# A minibinder against a Paenibacillus Knr4/Smi1-like protein

## The starting interface

The starting design is a helical minibinder of 66 residues that rests its first and third helices against a Knr4/Smi1-like domain-containing protein from an unclassified Paenibacillus. All structures and changes in binding described here are computed, not measured.

Target sequence: MVTWTTDYDEADIENVKMVEERLAIHFPQDYLNYTIKYQGGYPSPSNIMVDGRGSIQFICLLTFLAFDEFDILEKYNSVKKHIPSGLVPFGLGEDEHLFCFDYRSGSKPSVSLCKSDSDSGIEEVHVCNSFSELICKFY

Starting design: GLSIEEQKRAVDAWALGDDDPKYQKYTKEELAEMAAYILENDPELSKANRQWYQHTYERLQERIAQ

Predicted starting complex, target first:
Amino acid sequence: MVTWTTDYDEADIENVKMVEERLAIHFPQDYLNYTIKYQGGYPSPSNIMVDGRGSIQFICLLTFLAFDEFDILEKYNSVKKHIPSGLVPFGLGEDEHLFCFDYRSGSKPSVSLCKSDSDSGIEEVHVCNSFSELICKFY
Amino acid sequence: GLSIEEQKRAVDAWALGDDDPKYQKYTKEELAEMAAYILENDPELSKANRQWYQHTYERLQERIAQ
């Protein structure tokens, strides 16, 4: 069982819609069911085993118009040139990793893990097929 | 002059790093003026969009000051 703790207020649905418009995407409903209530929040347990990377800690969900370092639009703008087109960050992982929705195959995104580093380039690995599957992977 | 909708597209393009050449011709000063104009002259601007243009104006002013 995964529990979520957040220091942020619940997301205003109007803010979610604005972010979707600016990114030209539709966030998956299973993610919205959690992130509206728990934006900026962290899970317990928080570890995810990722093939090719080992155990990675999920730090927190990104936020909707908090305009801080965890804001989805601010994070997207800061990493856009360093991640593949069609990926949208939704969560922060340890060691500068980003959990991203991968829209390259269509409107129902899978989940990928990205790390962008000016010295080593872009590293990306597939994690799972949905946010709901991601939740099942926490240990 | 530009319509308010064209100004929104230009400001959004800068804020989101859109490299389309038709939006890249504006200076940061011009974009800041557009953001301010949008805030003052769009009575139907939603709360979320008002927050967005207010924040984008602040980002533009910070970059202008550098």
């Amino acid at each position: 069982m995964v529990t979520w703790t957040t220091d942020y207020d619940e997301a205003d649905i109007e803010n979610v819609k604005m972010v979707e418009e600016r990114l030209a995407i539709h966030f998956p409903q299973d993610y919205l069911n959690y992130t509206i209530k728990y934006q900026g929040g962290y899970p317990s347990p928080s570890n995810i085993m990722v093939d090719g990377r080992g155990s990675i800690q999920f730090i927190c969900l990104l936020t909707f118009l908090a305009f801080d370092e965890f804001d989805i639009l601010e994070k997207y703008n800061s990493v856009k040139k360093h991640i593949p087109s069609g990926l949208v960050p939704f969560g922060l992982g340890e060691d500068e990793h980003l959990f991203c929705f991968d829209y390259r195959s269509g409107s129902k995104p899978s989940v990928s893990l990205c790390k962008s580093d000016s010295d080593s380039g872009i590293e990306e690995v597939h994690v799972c097929n949905s946010f709901s599957e991601l939740i099942c992977k926490f240990y | 002059g530009l319509s308010i909708e064209e100004q929104k597209r230009a400001v959004d393009a800068w804020a989101l790093g859109d490299d389309d050449p038709k939006y890249q011709k504006y200076t940061k000063e011009e974009l800041a003026e557009m953001a301010a104009y949008i805030l003052e002259n769009d009575p139907e601007l939603s709360k979320a969009n008002r927050q967005w243009y207010q924040h984008t104006y602040e980002r533009l002013q910070e970059r202008i000051a550098q």

On the binder's first helix, Asp12 forms a salt bridge with target Arg22, and Leu16 lies against the same arginine. The backbones of binder Leu16 and Gly17 hydrogen-bond to target Lys80. On the third helix, Ala48 meets target Glu14, Asn15 and Met18, Asn49 hydrogen-bonds to target Arg22, and Trp52 rests on target Met18, Arg22 and Leu73. Binder Gln51 and His55 touch target Phe67, with the histidine also hydrogen-bonding to target Glu74.

Each trial swaps binder residues in the reference, the best design so far.

## The surface from target Arg22 to Lys80

Trial 1 puts proline in place of Gly17 and glutamates in place of Asp18 and His55, and is predicted to impair binding severely. No reliable pose emerges. Proline may distort the loop that holds target Lys80, while Glu55 could repel target Glu74, the histidine's former partner.

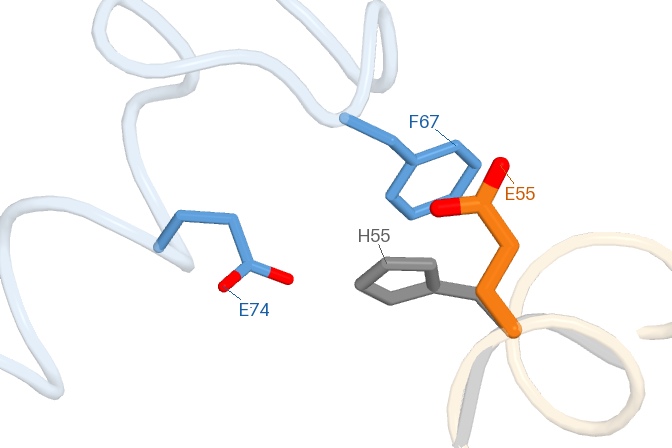
Glutamate in place of His55, overlaid on the earlier pose near target Phe67 and Glu74, with the old side chain gray, the new orange and target residues blue. Only one of the repeated predictions is pictured each time, with dashes for its possible hydrogen bonds; only those that persist from model to model count as bonds in the text.

Trial 2, with isoleucine in place of Leu16 and glutamate in place of Arg59, is predicted to weaken binding. Its placement is uncertain. Arg59 only grazes target Glu74 and Asn77, so suspicion falls on isoleucine, whose branch near the backbone may fit poorly beside target Arg22.

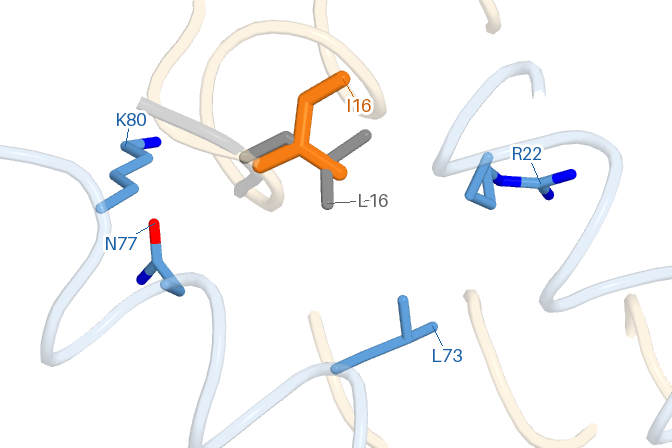
Isoleucine in place of Leu16, with target Arg22, Leu73, Asn77 and Lys80.

Trial 3 places valine at Thr56 and glutamates at Arg59 and Arg63. It is predicted to improve binding and becomes the reference. The contacts do not explain why: positions 56 and 63 have no lasting partner before or after, and Glu59 brings a like charge near target Glu74.

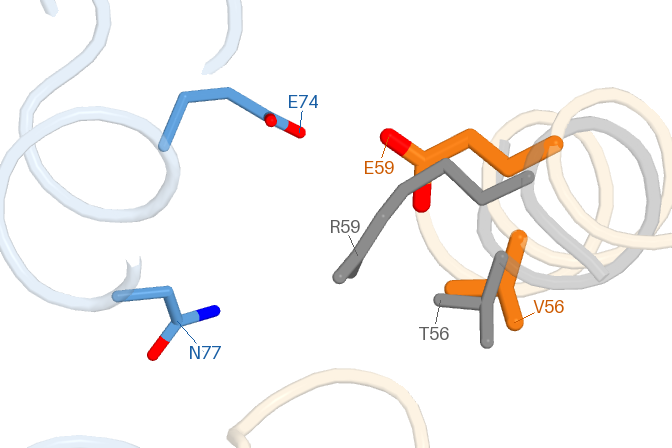
Glutamate in place of Arg59 and valine in place of Thr56, with target Glu74 and Asn77.

In trial 4, phenylalanine in place of Leu16, arginine in place of Gln51 and alanine in place of Glu59 are predicted to be damaging. The pose is unresolved. Removing the like charge near target Glu74 is not enough, perhaps because the bulkier residues fit less well by target Arg22 and Phe67.

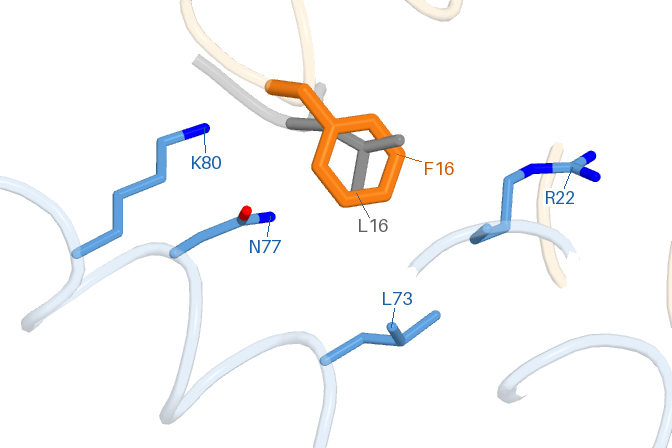
Phenylalanine in place of Leu16, with target Arg22, Leu73, Asn77 and Lys80.

## The third helix and its neighbours

Trial 5 introduces serine in place of Ala48 and arginine in place of His55, and is predicted to weaken binding greatly. No dependable complex forms. The swaps alter both ends of the helix's footprint, at target Glu14, Asn15 and Met18 and at target Phe67 and Glu74, so neither can be singled out.

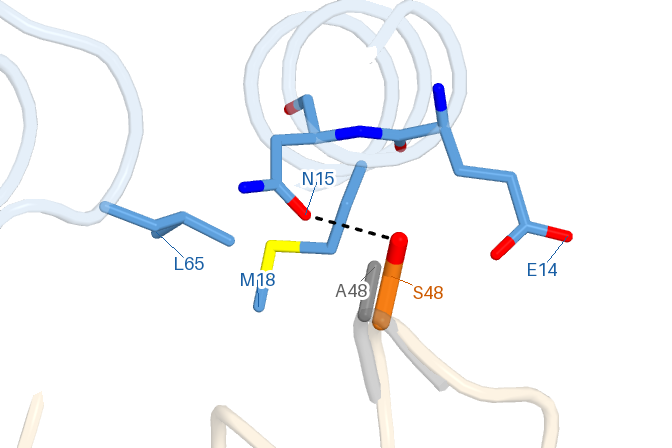
Serine in place of Ala48, with target Glu14, Asn15, Met18 and Leu65.

Trial 6 has arginine in place of Gln24 and lysines in place of Gln51 and His55. It is predicted to be highly damaging, and its pose is uncertain. Gln24 has no regular partner and Gln51 only brushes the target, which suggests that lysine poorly reproduces the histidine's fit between target Phe67 and Glu74.

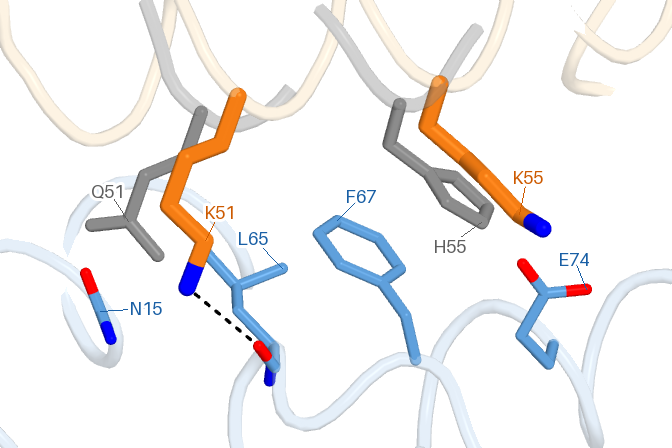
Lysines in place of His55 and Gln51, with target Asn15, Leu65, Phe67 and Glu74.

With arginine in place of His55 and aspartate in place of Glu58, trial 7 is predicted to impair binding sharply. It finds no clear placement. Glu58 makes no lasting contact, so the likelier cause is that arginine, although opposite in charge to target Glu74, cannot match the compact histidine in this arrangement.

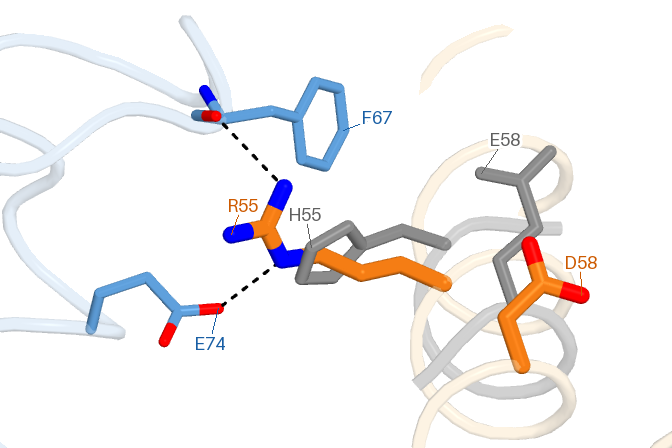
Arginine in place of His55 and aspartate in place of Glu58, with target Phe67 and Glu74.

Trial 8 combines phenylalanine in place of Leu16, serine in place of Asp19 and aspartate in place of Asn49, and is predicted to weaken binding. Phe16 keeps the leucine's contacts and adds target Leu73 and Asn77. Asp49 turns a hydrogen bond with target Arg22 into a salt bridge, but sits near the like-charged target Glu21, while Ser19 gives up a salt bridge to target Lys81. These electrostatic costs may outweigh the gains.

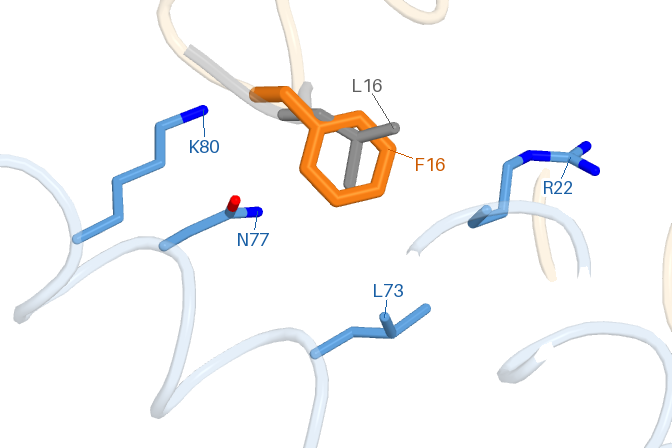
Phenylalanine in place of Leu16, with target Arg22, Leu73, Asn77 and Lys80.

For trial 9, glutamate in place of His55, lysine in place of Glu59 and arginine in place of Gln61 are predicted to be very damaging. No pose is well defined. Lys59 removes one acid from the vicinity of target Glu74, but Glu55 supplies another, plausibly repelling the residue that histidine hydrogen-bonds to.

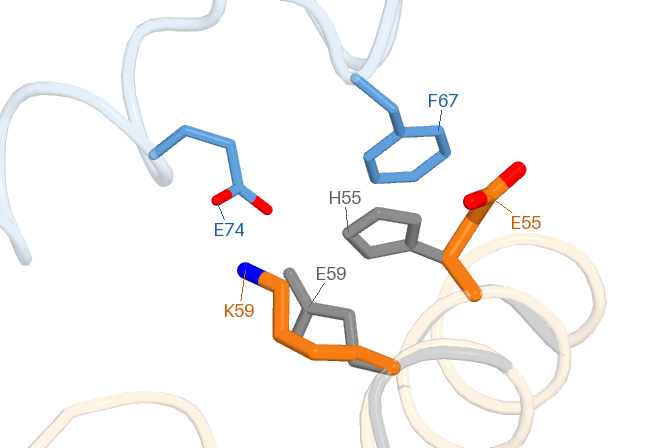
Glutamate in place of His55 and lysine in place of Glu59, overlaid on the earlier pose with target Phe67 and Glu74.

Trial 10 sets glutamine in place of Glu30, aspartate in place of Asn49 and arginine in place of His55, and is predicted to impair binding greatly. The complex is unresolved. Glu30, on the second helix, has no steady partner, so the loss more likely comes from disturbing the hydrogen bonds to target Arg22 and Glu74.

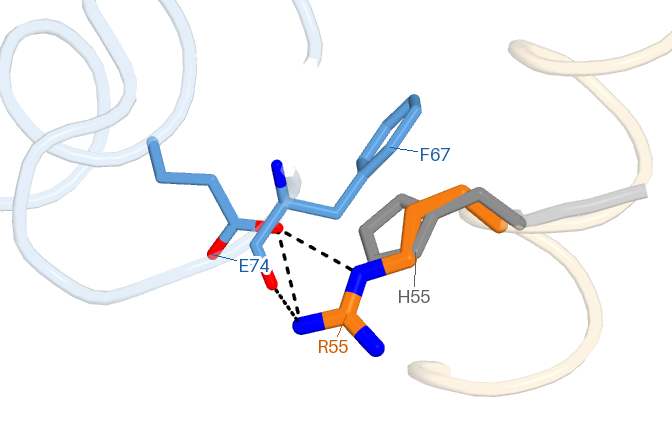
Arginine in place of His55, with target Phe67 and Glu74.

Arginine in place of His55 and lysine in place of Gln61, in trial 11, are predicted to weaken binding severely. Again the placement is unreliable. Since Gln61 makes no regular contact, the result reinforces the inference that this pose depends on histidine between target Phe67 and Glu74.

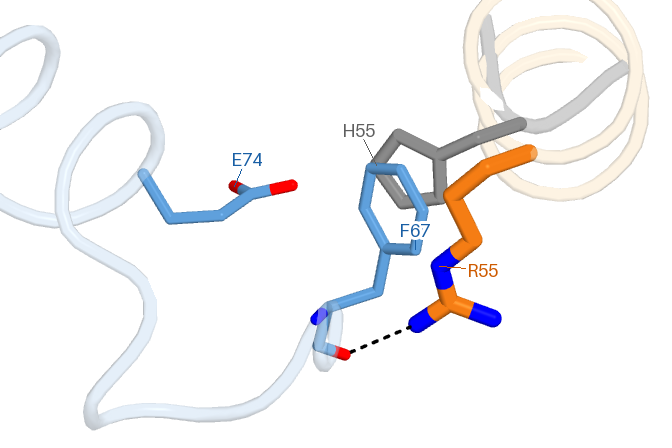
Arginine in place of His55, with target Phe67 and Glu74.

## Around target Met18 and Arg22

Trial 12, with glutamate in place of Asp12 and serine in place of Ala48, is predicted to strengthen binding greatly and becomes the reference. The binder shifts. Glu12, one methylene longer, keeps the salt bridge to target Arg22 and also reaches target Met18. Ser48 trades the alanine's packing for hydrogen bonds to target Asp12 and Asn15. Binder Leu16 moves from target Arg22 to Leu73 and loses its backbone bond to target Lys80, while binder Arg9 settles against target Arg22 despite their like charges. The two swaps may cooperate, but their shares cannot be separated.

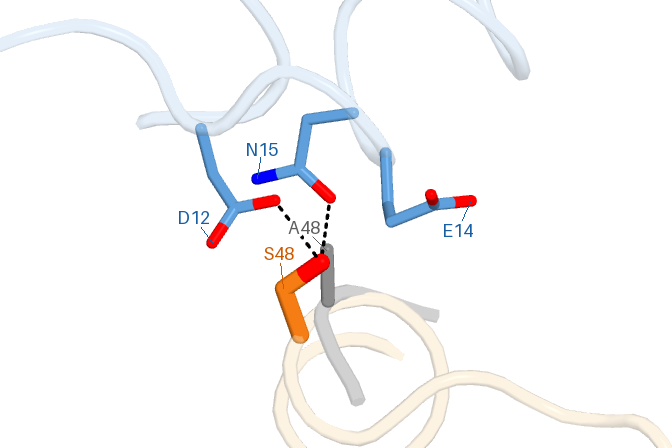
Serine in place of Ala48, with target Asp12, Glu14 and Asn15 and the old binder overlaid on the new pose.

In trial 13, methionine in place of Leu16 and serine in place of Asp19 are predicted to be strongly damaging. The pose moves again. Met16 leaves target Leu73 and Asn77 for Arg22 and Lys80, Glu12 loses target Met18, and Ser19 forfeits the salt bridge to target Lys81. Leucine and aspartate may together steady the reference arrangement.

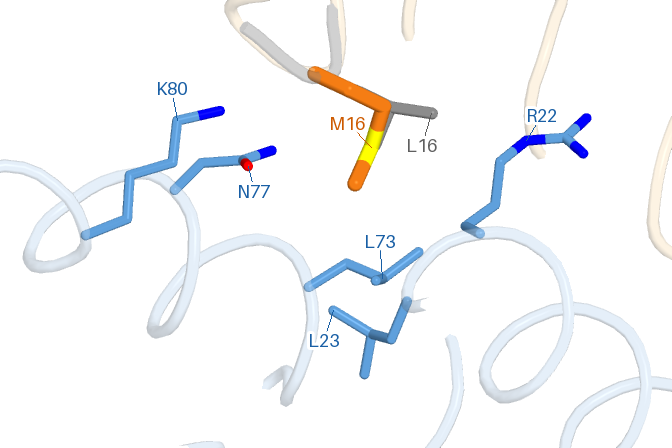
Methionine in place of Leu16, with target Arg22, Leu23, Leu73, Asn77 and Lys80 and the old binder overlaid on the new pose.

## The flanks of target Phe67 and Met18

Trial 14 brings arginine in place of His55, aspartate in place of Glu58 and lysine in place of Gln61. It is predicted to be advantageous and becomes the reference. Arg55 lies against target Phe67 as histidine does, binder Val56 joins it, and positions 58 and 61 remain without partners. These same swaps fare badly in trials 7 and 11. Since the shift, however, His55 has no hydrogen bond to target Glu74 to lose, which may free the position for a longer side chain.

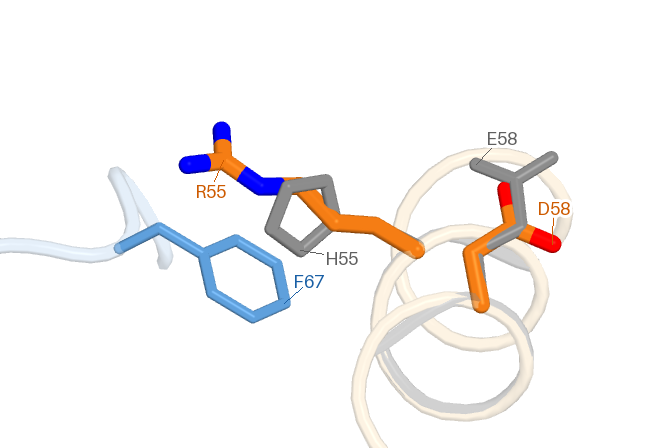
Arginine in place of His55 and aspartate in place of Glu58, with target Phe67.

Trial 15 uses methionine in place of Leu16, alanine in place of Val56 and aspartate in place of Glu59, and is predicted to impair binding heavily. No clear pose remains. Val56 and Glu59 both touch target Phe67, so shortening them may uncover the ring, while methionine may unsettle the contact with target Leu73.

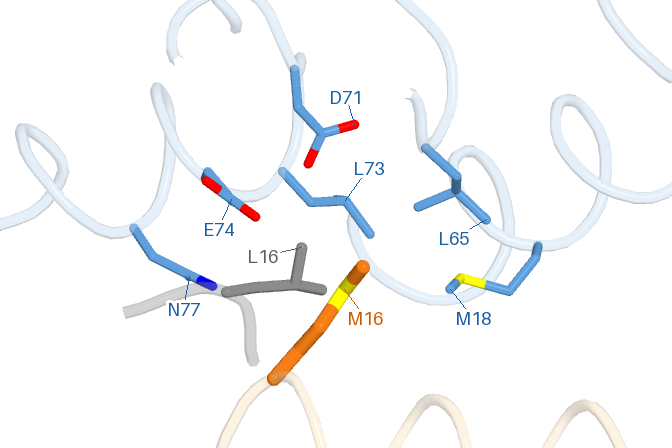
Methionine in place of Leu16, with target Met18, Leu65, Asp71, Leu73, Glu74 and Asn77.

Glutamate in place of Asn49, isoleucine in place of Arg55 and aspartate in place of Glu59 make trial 16, which is predicted to weaken binding greatly. Its placement is doubtful. Asn49 only skims target Glu14, Asn15 and Met18, but an acid there could repel Glu14, and the shorter residues at 55 and 59 may reach target Phe67 less well.

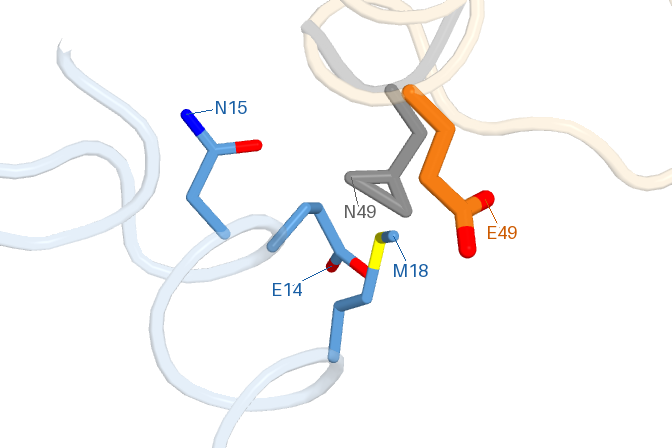
Glutamate in place of Asn49, overlaid on the earlier pose with target Glu14, Asn15 and Met18.

Trial 17, with aspartate in place of Glu12 and glutamine in place of Glu30, is predicted to be severely damaging. The pose loses definition. As Glu30 has no lasting contact, position 12 is the probable cause: aspartate keeps the charge but may be too short to engage both target Met18 and Arg22.

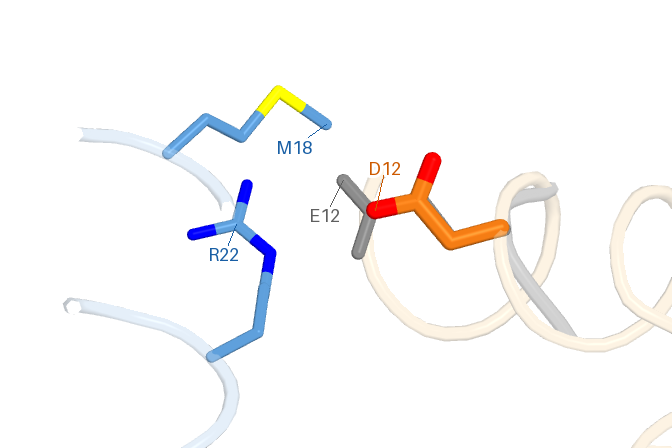
Aspartate in place of Glu12, overlaid on the earlier pose with target Met18 and Arg22.

Trial 18 puts aspartate in place of Arg9, isoleucine in place of Glu12 and valine in place of Trp52, and is predicted to impair binding sharply. No trustworthy complex results. Asp9 removes a like charge beside target Arg22, but isoleucine cannot form the salt bridge, and valine is probably too small to span target Met18, Leu65 and Phe67 as tryptophan does.

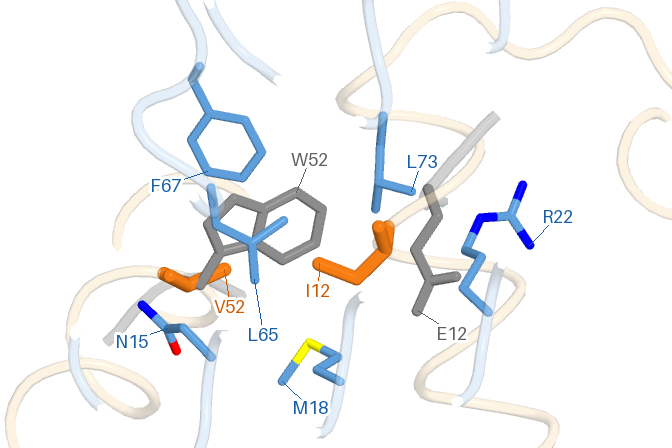
Valine in place of Trp52 and isoleucine in place of Glu12, with target Asn15, Met18, Arg22, Leu65, Phe67 and Leu73.

In trial 19, aspartate in place of Glu12, alanine in place of Ser48 and arginine in place of Glu59 are predicted to weaken binding greatly. These restore starting residues, and the binder slides towards its original pose. Arg59 gains a salt bridge to target Glu74, and binder Asp12 keeps the one to target Arg22. However, that aspartate misses target Met18, Ala48 cannot make the serine's hydrogen bonds, and Leu16 leaves target Leu73. The overall seating seems to matter more than an added charge pair.

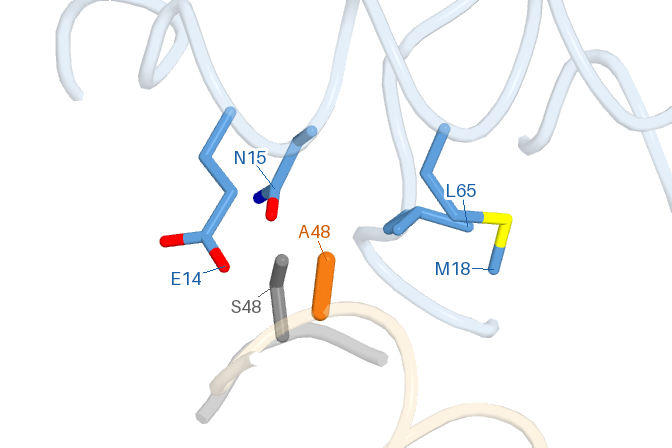
Alanine in place of Ser48, with target Glu14, Asn15, Met18 and Leu65 and the old binder overlaid on the new pose.

## The interface as a whole

The best design is that of trial 14, which also carries the swaps of trials 3 and 12. It is predicted to improve binding greatly over the start, with a confidently modelled interface.

Final design: GLSIEEQKRAVEAWALGDDDPKYQKYTKEELAEMAAYILENDPELSKSNRQWYQRVYDELKEEIAQ

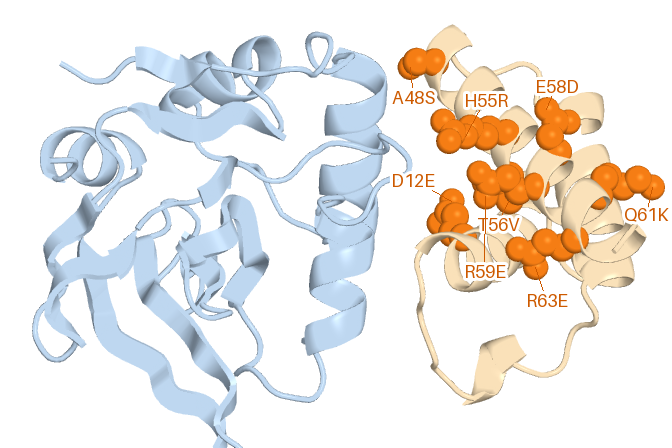
The final complex, with the target pale blue, the binder pale orange and side chains that differ from the start as orange spheres.

The predictions favor an acid at binder position 12 long enough to pair with target Arg22 while touching Met18, together with a small hydroxyl residue at 48 for target Asp12 and Asn15. They favor leucine at 16 against target Leu73 and a large aromatic at 52 across target Met18, Leu65 and Phe67. In the final model, binder Arg55, Val56 and Glu59 also cover target Phe67, binder Tyr53 hydrogen-bonds to target Arg22, and the binder's loop acids Asp18 and Asp19 pair with target Lys80 and Lys81.

Because every trial combines swaps, these preferences remain inferences. The predictions disfavor replacing Leu16, removing the acid at 19, adding one at 49 or 55, and shrinking the residues around target Met18 and Phe67. Position 55 appears to depend on the pose: histidine is favored while it bonds to target Glu74, and arginine only once the binder has shifted.